# Binder design against a Bernalvirus DUF7572 domain-containing protein

Target sequence: MATATRIPDVPGWAPGTQHYNTDDGNTIAVCVDVGPNQDTIGYLNETLTALVGHPIASRHNVIQQPTTIIDCYPDGTVEHLTPMHTFPPGTSHEDALRQAGYQVIT

Starting minibinder: SLAEELLDILDNNDEAEALRKILEIIYASKDPGEAAYAGLKIAQRLADLSGNPELRERMYDAARGVFPGQADIVLSLIKEFLEIKLKIVESQ

In silico complex, binder last:
Amino acid sequence: MATATRIPDVPGWAPGTQHYNTDDGNTIAVCVDVGPNQDTIGYLNETLTALVGHPIASRHNVIQQPTTIIDCYPDGTVEHLTPMHTFPPGTSHEDALRQAGYQVIT
Amino acid sequence: SLAEELLDILDNNDEAEALRKILEIIYASKDPGEAAYAGLKIAQRLADLSGNPELRERMYDAARGVFPGQADIVLSLIKEFLEIKLKIVESQ
């Protein structure tokens, strides 16, 4: 069973994100969408609209986004947005890590 | 990386020409996660150039909030955003 040890928050990630080092040599990010009405796609759409000053693309439903685990470089950066694991919305950081097979070390 | 390539294009060309080149590359990409990430970096750079600190912060917050399973949706929004931005720039 691999272990995951929490590391300090890496700058540039959303507040619902925690970073961990694993004993198999990886750095991972666990992203939990906080708040029942937060919709990251909706917020991105509104922000892009404000930036360009013109309506963009069809409306998206306001839904809580799934919990994800992402493989990162040791410095916490990524080159892609493809998750290693996806879990139902509302899955906590610890539950996601346990379901992915990690033992969490604090 | 693709993000570095697109940022270089944006920084070294007339804005309309840069946006045309960037869109061509994004439409040709076979990796939605890579293209979405690179497009978010372009949007962040355009927010930097807007001269509006609140909008800049919003754009960085929005990009940080995107989850990996959303790459296709993010890419769709990025394509539309860039197409509209290009039309606006071309109308000036």
């Amino acid at each position: 069973m691999a272990t995951a040890t929490r590391i300090p928050d890496v700058p540039g990630w959303a507040p619902g994100t925690q970073h961990y080092n694993t004993d198999d040599g990886n750095t991972i990010a666990v992203c939990v969408d906080v708040g029942p009405n937060q919709d990251t796609i909706g917020y991105l759409n509104e922000t892009l609209t404000a930036l360009v000053g013109h309506p963009i693309a069809s409306r998206h439903n306001v839904i809580q986004q799934p919990t994800t685990i992402i493989d990162c470089y040791p410095d916490g950066t990524v080159e892609h947005l493809t998750p290693m694991h996806t879990f139902p919305p509302g899955t906590s950081h610890e539950d996601a890590l346990r379901q992915a097979g990690y033992q969490v070390i604090t | 990386s693709l993000a570095e390539e697109l940022l270089d294009i944006l920084d070294n060309n007339d804005e309309a020409e840069a946006l045309r080149k960037i869109l061509e590359i994004i439409y040709a990409s076979k990796d939605p996660g890579e293209a979405a990430y690179a497009g978010l970096k372009i949007a962040q750079r355009l927010a930097d150039l807007s001269g509006n600190p609140e909008l800049r912060e919003r754009m960085y917050d929005a990009a940080r909030g995107v989850f990996p399973g959303q790459a296709d949706i993010v890419l769709s929004l990025i394509k539309e955003f860039l197409e509209i931005k290009l039309k606006i720039v071309e109308s000036q």

All structures and outcomes below are predictions from a model, and none has been checked by experiment.

## Step 1: A63S

What does A63S, in the binder's helix 4, do to the starting design?

It is predicted to be helpful, and this variant becomes the running best. Neither alanine nor serine keeps a steady contact with the target. Next door, binder R64 gains a backbone-to-backbone hydrogen bond with target A14, while binder E4 comes near the like charge of target E79. Any benefit seems indirect, and the contacts do not settle its cause.

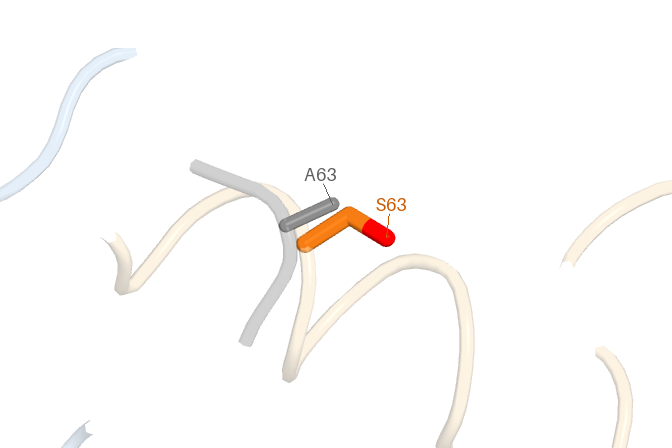
Binder A63S, with no target residue near enough to draw; close-ups show the old side chain in gray, the new one in orange and target residues in blue. Only one of the repeated predictions is pictured each time, with dashes for its possible hydrogen bonds; the text goes by what most predictions agree on, which may be fewer bonds.

## Step 2: Y37H

How does the binder fare with Y37H in helix 3?

The variant is inferior by the score and is dropped. Tyrosine lies against target E79 and H80, whereas histidine rests on target L81. Binder F67 also loses target Q65, and binder P68 loses target P83. The smaller ring may cover this target loop less well.

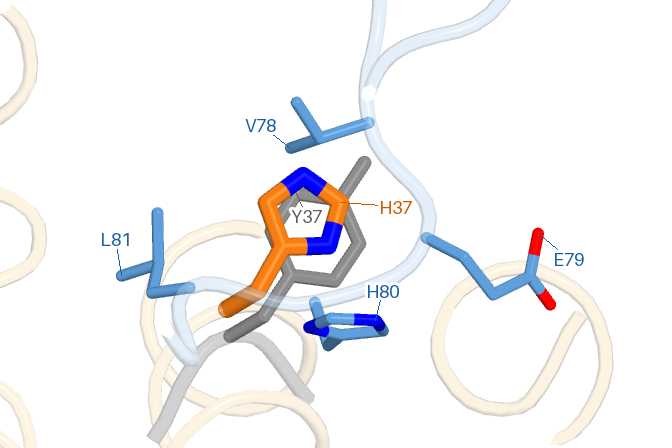
Binder Y37H beside target V78, E79, H80 and L81.

## Step 3: A36F

What follows from A36F, also in the binder's helix 3?

This replacement is expected to hurt badly, so alanine stays. Alanine only grazes target L81, and with phenylalanine the binder cannot be placed reliably. A likely reading is that there is too little room for a large ring.

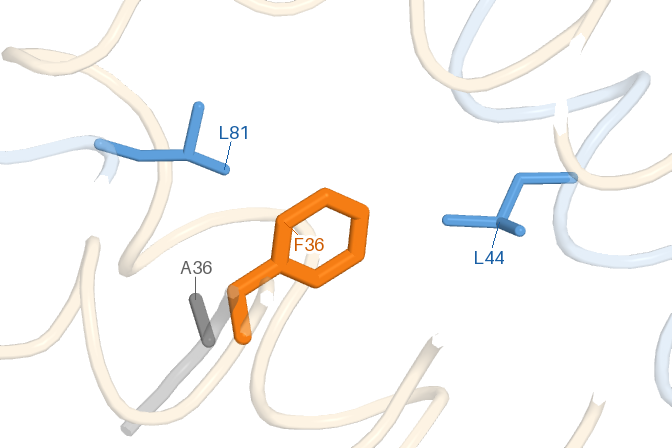
Binder A36F, laid onto the earlier design's pose, with target L44 and L81.

## Step 4: G33Q

How does G33Q, in the binder's helix 3, compare with the running best?

It is predicted to weaken binding and is not kept. The glycine backbone hydrogen-bonds to target T82 and to the backbone of target L81. Glutamine merely leans on L81, and binder D31 loses its hydrogen bond to target T82. New hydrogen bonds from binder Q70 and S76 to target N37 and S58, respectively, do not make up the difference. Having no side chain probably lets glycine bring the two backbones together.

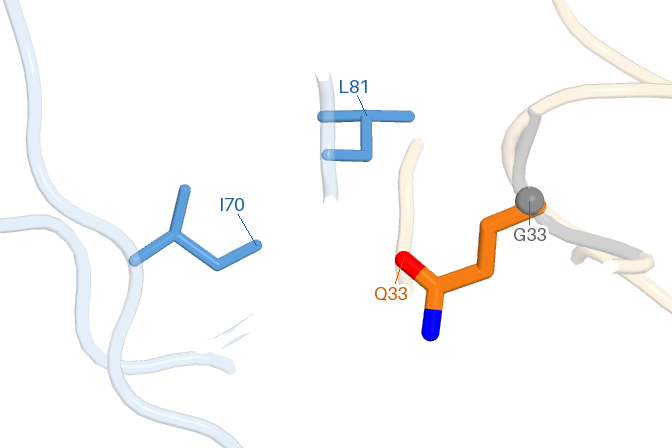
Binder G33Q with target I70 and L81, the old binder laid onto the new pose.

## Step 5: G65S

What is the effect of G65S in the binder's helix 4?

It is predicted to be harmless but no real gain, so the running best stands. Glycine lightly brushes target A14 and T40, and serine settles against T40. Binder E80 gains a hydrogen bond to target S58, while binder R64 loses its backbone bond with target A14. These changes may offset one another.

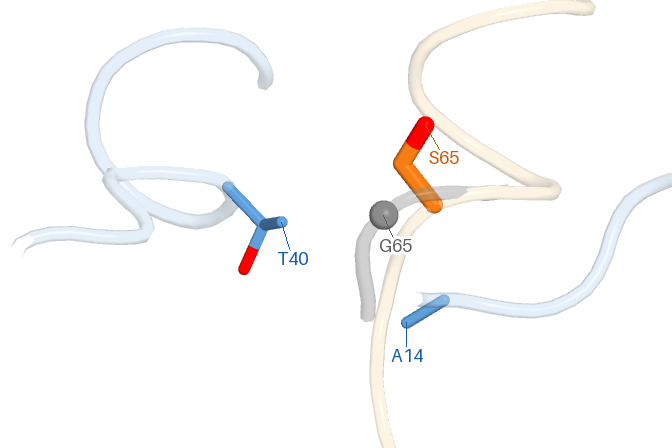
Binder G65S near target A14 and T40.

## Step 6: A47D and A62L

What happens when the binder takes A47D in helix 3 and A62L in helix 4?

The pair is predicted to be harmful and is discarded. Binder A47 sits against target L51, and binder A62 against target Y43, L44 and T47, but the variant has no dependable bound model. Aspartate may put a charge against a nonpolar surface, or leucine may crowd the target helix. Neither can be blamed alone.

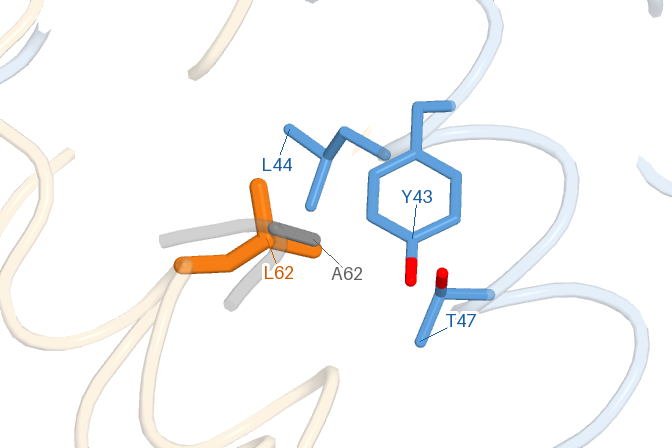
Binder A62L, laid onto the earlier design's pose, with target Y43, L44 and T47.

## Step 7: Y37R and G69K

What comes of pairing binder Y37R with G69K, in the loop between helices 4 and 5?

Together they are expected to hurt, and neither is kept. In the running best, binder Y37 rests on target E79 and H80, and binder G69 skims target Q65, P66 and T68. The variant's placement is uncertain, so its contacts cannot show whether losing the ring, filling the glycine's space or adding positive charge is responsible.

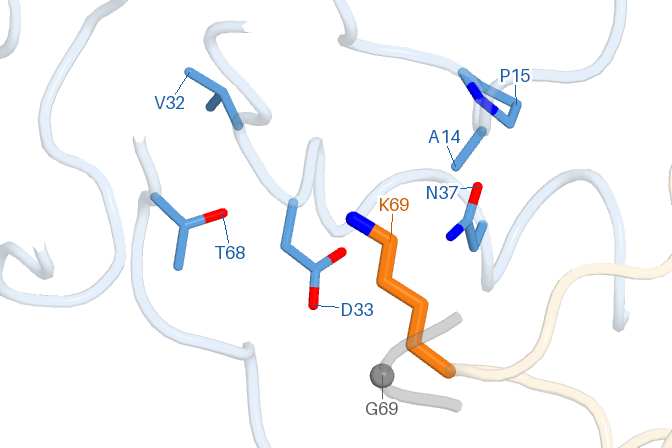
Binder G69K with target A14, P15, V32, D33, N37 and T68.

## Step 8: G65M and L77M

How does the binder respond to G65M in helix 4 and L77M in helix 5?

This variant is superior by the score, and both replacements join A63S in the running best. Binder M65 lies against target T40, which glycine hardly reaches. Binder M77 keeps leucine's contacts with target L44 and N45 and adds target I41 and R59, although binder I84 loses target I56. Long, flexible methionines plausibly fill space along the target helix, but the credit cannot be divided between them.

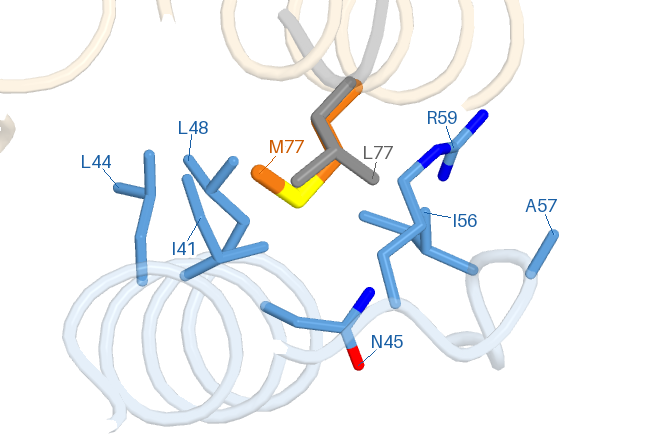
Binder L77M among target I41, L44, N45, L48, I56, A57 and R59.

## Step 9: G33I and D61E

Where do binder replacements G33I and D61E, the latter in helix 4, leave the design?

They are predicted to weaken binding, so both are dropped. Binder E61 reaches target Y43 to pack and hydrogen-bond, where the shorter aspartate scarcely makes contact. However, binder I33 loses the backbone bond with target L81, binder D31 its bond to target T82, and binder Y37 its hold on target V78. The resemblance to step 4 points toward position 33, though this pair does not isolate it.

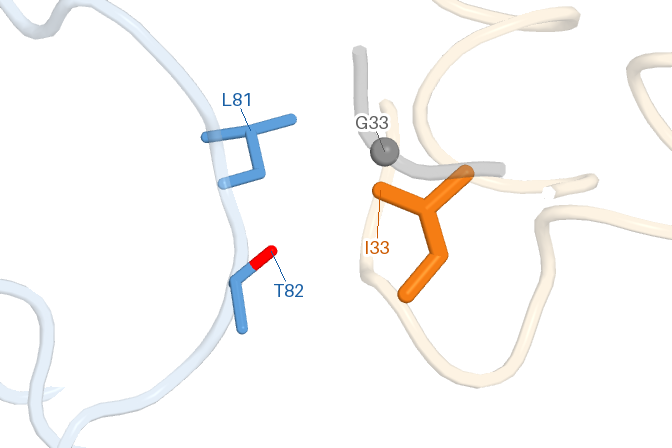
Binder G33I beside target L81 and T82.

## Step 10: Y37H

What does binder Y37H do now that both methionines are present?

It is again inferior by the score, and tyrosine stays. Here tyrosine hydrogen-bonds to the backbone of target V78 and lies across target V78, E79 and H80. Histidine bonds to the backbones of both V78 and E79 but gives up packing against V78. Binder S76, M77 and E80 also lose their contacts with target R59. Hydrogen bonding alone apparently cannot replace the larger ring's fit.

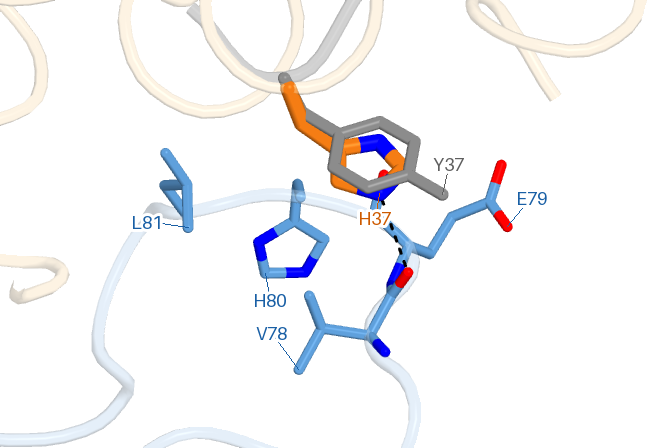
Binder Y37H with target V78, E79, H80 and L81.

## Step 11: Y37E

And what about Y37E at the same binder position?

It is predicted to be very harmful and is set aside. No trustworthy bound arrangement emerges to compare with tyrosine's contacts on target V78, E79 and H80. Glutamate removes the aromatic surface and would bring a negative charge near target E79, either of which could contribute.

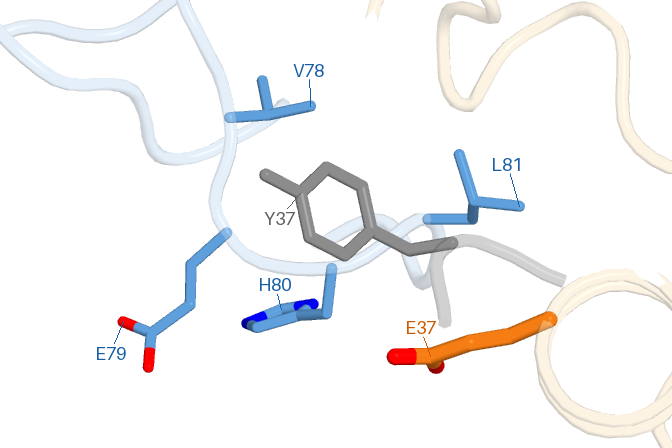
Binder Y37E near target V78, E79, H80 and L81.

## Step 12: G33S

What results from G33S in the binder's helix 3?

The replacement is expected to hurt, so glycine remains. Serine only brushes target L81, and the backbone bond there disappears. Binder D31 loses its bond to target T82, and binder Y37 shifts its hydrogen bond from target V78 to E79. Every replacement tried at binder G33 loses the L81 bond, suggesting that even a small side chain obstructs this close approach.

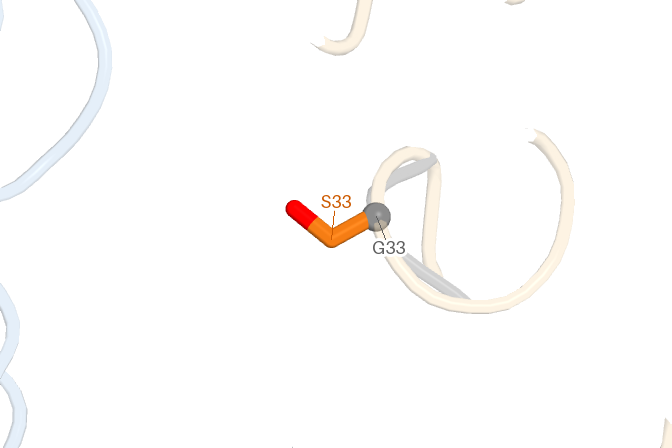
Binder G33S, the old binder laid onto the new pose, with no target residue near enough to draw.

## Step 13: I73Y and I78L

How do I73Y and I78L, both in the binder's helix 5, affect the design?

The variant is far inferior by the score and is abandoned. Binder I73 touches target I41 and R59, while tyrosine trades I41 for target N61. Binder L78 meets target L48 more fully than isoleucine does. Farther away, binder G33 loses its backbone bond with target L81, and binder F67 loses target C31 and V32. The bulky tyrosine may shift the whole binder, but neither replacement is tested alone.

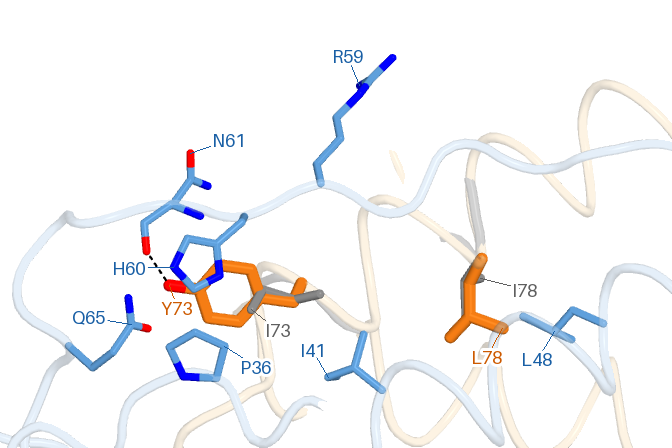
Binder I73Y and I78L with target P36, I41, L48, R59, H60, N61 and Q65, the old binder laid onto the new pose.

## Step 14: F67T

What does F67T do in the binder's loop between helices 4 and 5?

It is predicted to strengthen binding greatly and enters the running best. Phenylalanine touches target A14, C31, V32 and D33, whereas threonine touches only C31. Elsewhere, binder D31 gains packing against target T82, the backbone of binder E34 hydrogen-bonds to that same residue, and binder R64 bonds to the backbone of target G12. The smaller side chain may let the surrounding surfaces settle closer, so a residue's own contacts can be a poor guide to its value.

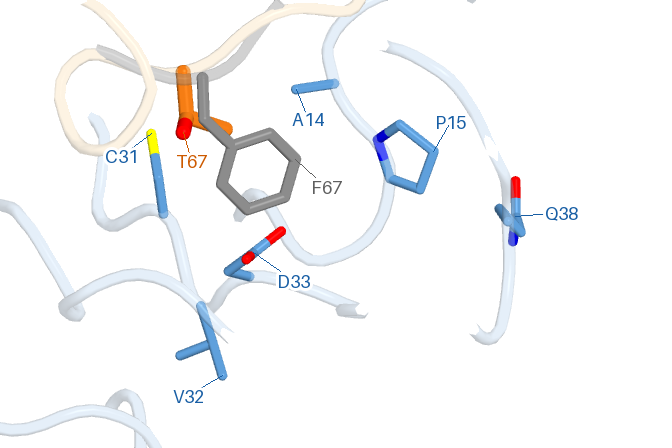
Binder F67T with target A14, P15, C31, V32, D33 and Q38.

## Step 15: L55I and P68E

How does the binder fare with L55I in helix 4 and P68E in the following loop?

This pair is expected to hurt severely and is not kept. Binder L55 rests on target A50 and L51, and binder P68 nestles among target C31, T68, I70, L81 and P83. The variant cannot be positioned with confidence. Swapping a rigid proline for a charge in that largely nonpolar patch is a plausible cause, though isoleucine's different branching may also matter.

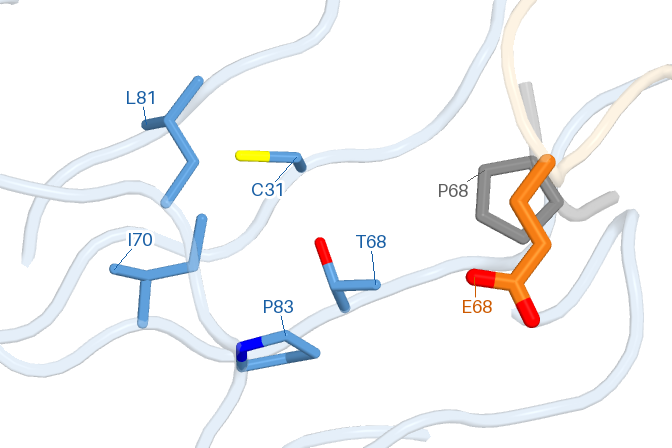
Binder P68E with target C31, T68, I70, L81 and P83.

## Step 16: L55E and E80Q

What follows when binder L55E is combined with E80Q in helix 5?

Weaker binding is predicted, and the running best is unchanged. Binder E55 keeps leucine's contact with target L51 but loses target A50. Binder Q80 still touches target I56 and A57 and bonds to the A57 backbone, but being neutral it loses the salt bridge with target R59. Binder R58 gains a salt bridge with target E46, while binder R64 and Q70 lose hydrogen bonds to target G12 and D33, respectively. Either replacement could account for the decline.

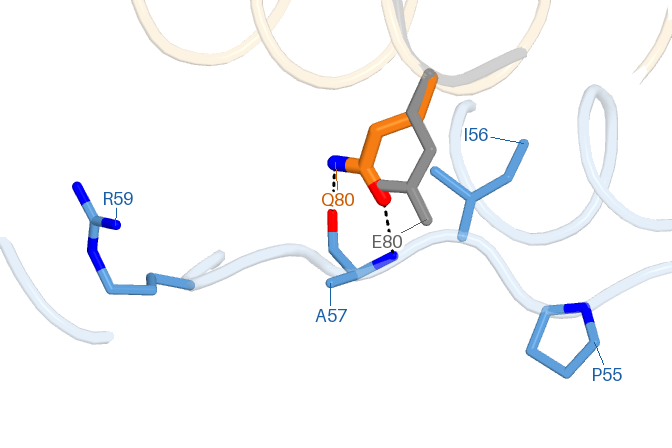
Binder E80Q beside target P55, I56, A57 and R59.

## Step 17: R64Q

What is the effect of R64Q in the binder's helix 4?

It is about level by the score, so arginine stays. Glutamine preserves the hydrogen bonds to the backbones of target G12 and A14 but lacks arginine's packing against target G12 and W13. That packing and the positive charge therefore seem dispensable.

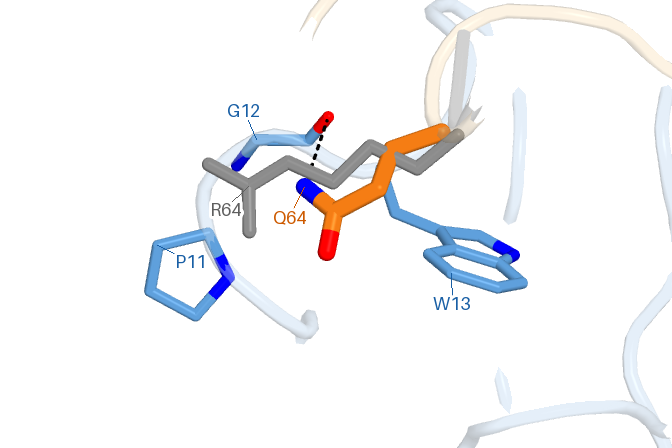
Binder R64Q near target P11, G12 and W13.

## The overall best design

The best design comes from step 14 and carries A63S, G65M, F67T and L77M. It is far superior to the start by the score, and its interface is predicted with confidence.

Final sequence: SLAEELLDILDNNDEAEALRKILEIIYASKDPGEAAYAGLKIAQRLADLSGNPELRERMYDASRMVTPGQADIVLSMIKEFLEIKLKIVESQ

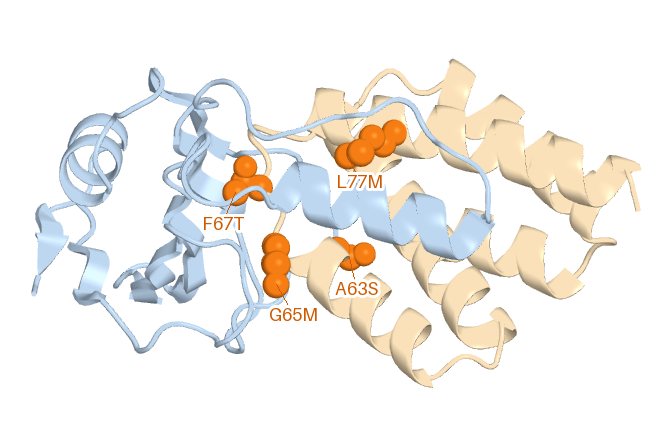
The final complex, with the target in pale blue, the binder in pale orange and the side chains of A63S, G65M, F67T and L77M as orange spheres.

## What this target wants from a binder

The predictions favor a mostly nonpolar face against the target helix from T40 to V52. Binder L40, A47, L55, M59, A62, I73, V74, F81, I84 and I88 supply it, with methionines at 65 and 77 favored as a pair. Many of these positions are never varied, so their role rests on modelled contacts alone.

At the target loop from V78 to P83, the predictions favor glycine at binder position 33 for backbone hydrogen bonding, a small alanine at 36 and tyrosine at 37. In the binder's own loop, threonine is strongly preferred to phenylalanine at 67, beside a proline at 68 that occupies a largely nonpolar patch.

Polar contacts complete the modelled interface: binder D31 and E34 with target T82, binder Q70 with target D33, and binder S76 and E80 with target R59. Arginine or glutamine serves at binder position 64, and serine is favored at 63 without a steady contact of its own.

In the binder, the predictions argue against side chains at 33, a large ring at 36, and histidine or glutamate at 37. Less certainly, because these are tried only in pairs, they also disfavor charges at 47, 55, 68 and 69, extra bulk at 62 and 73, and removing the charge at 80.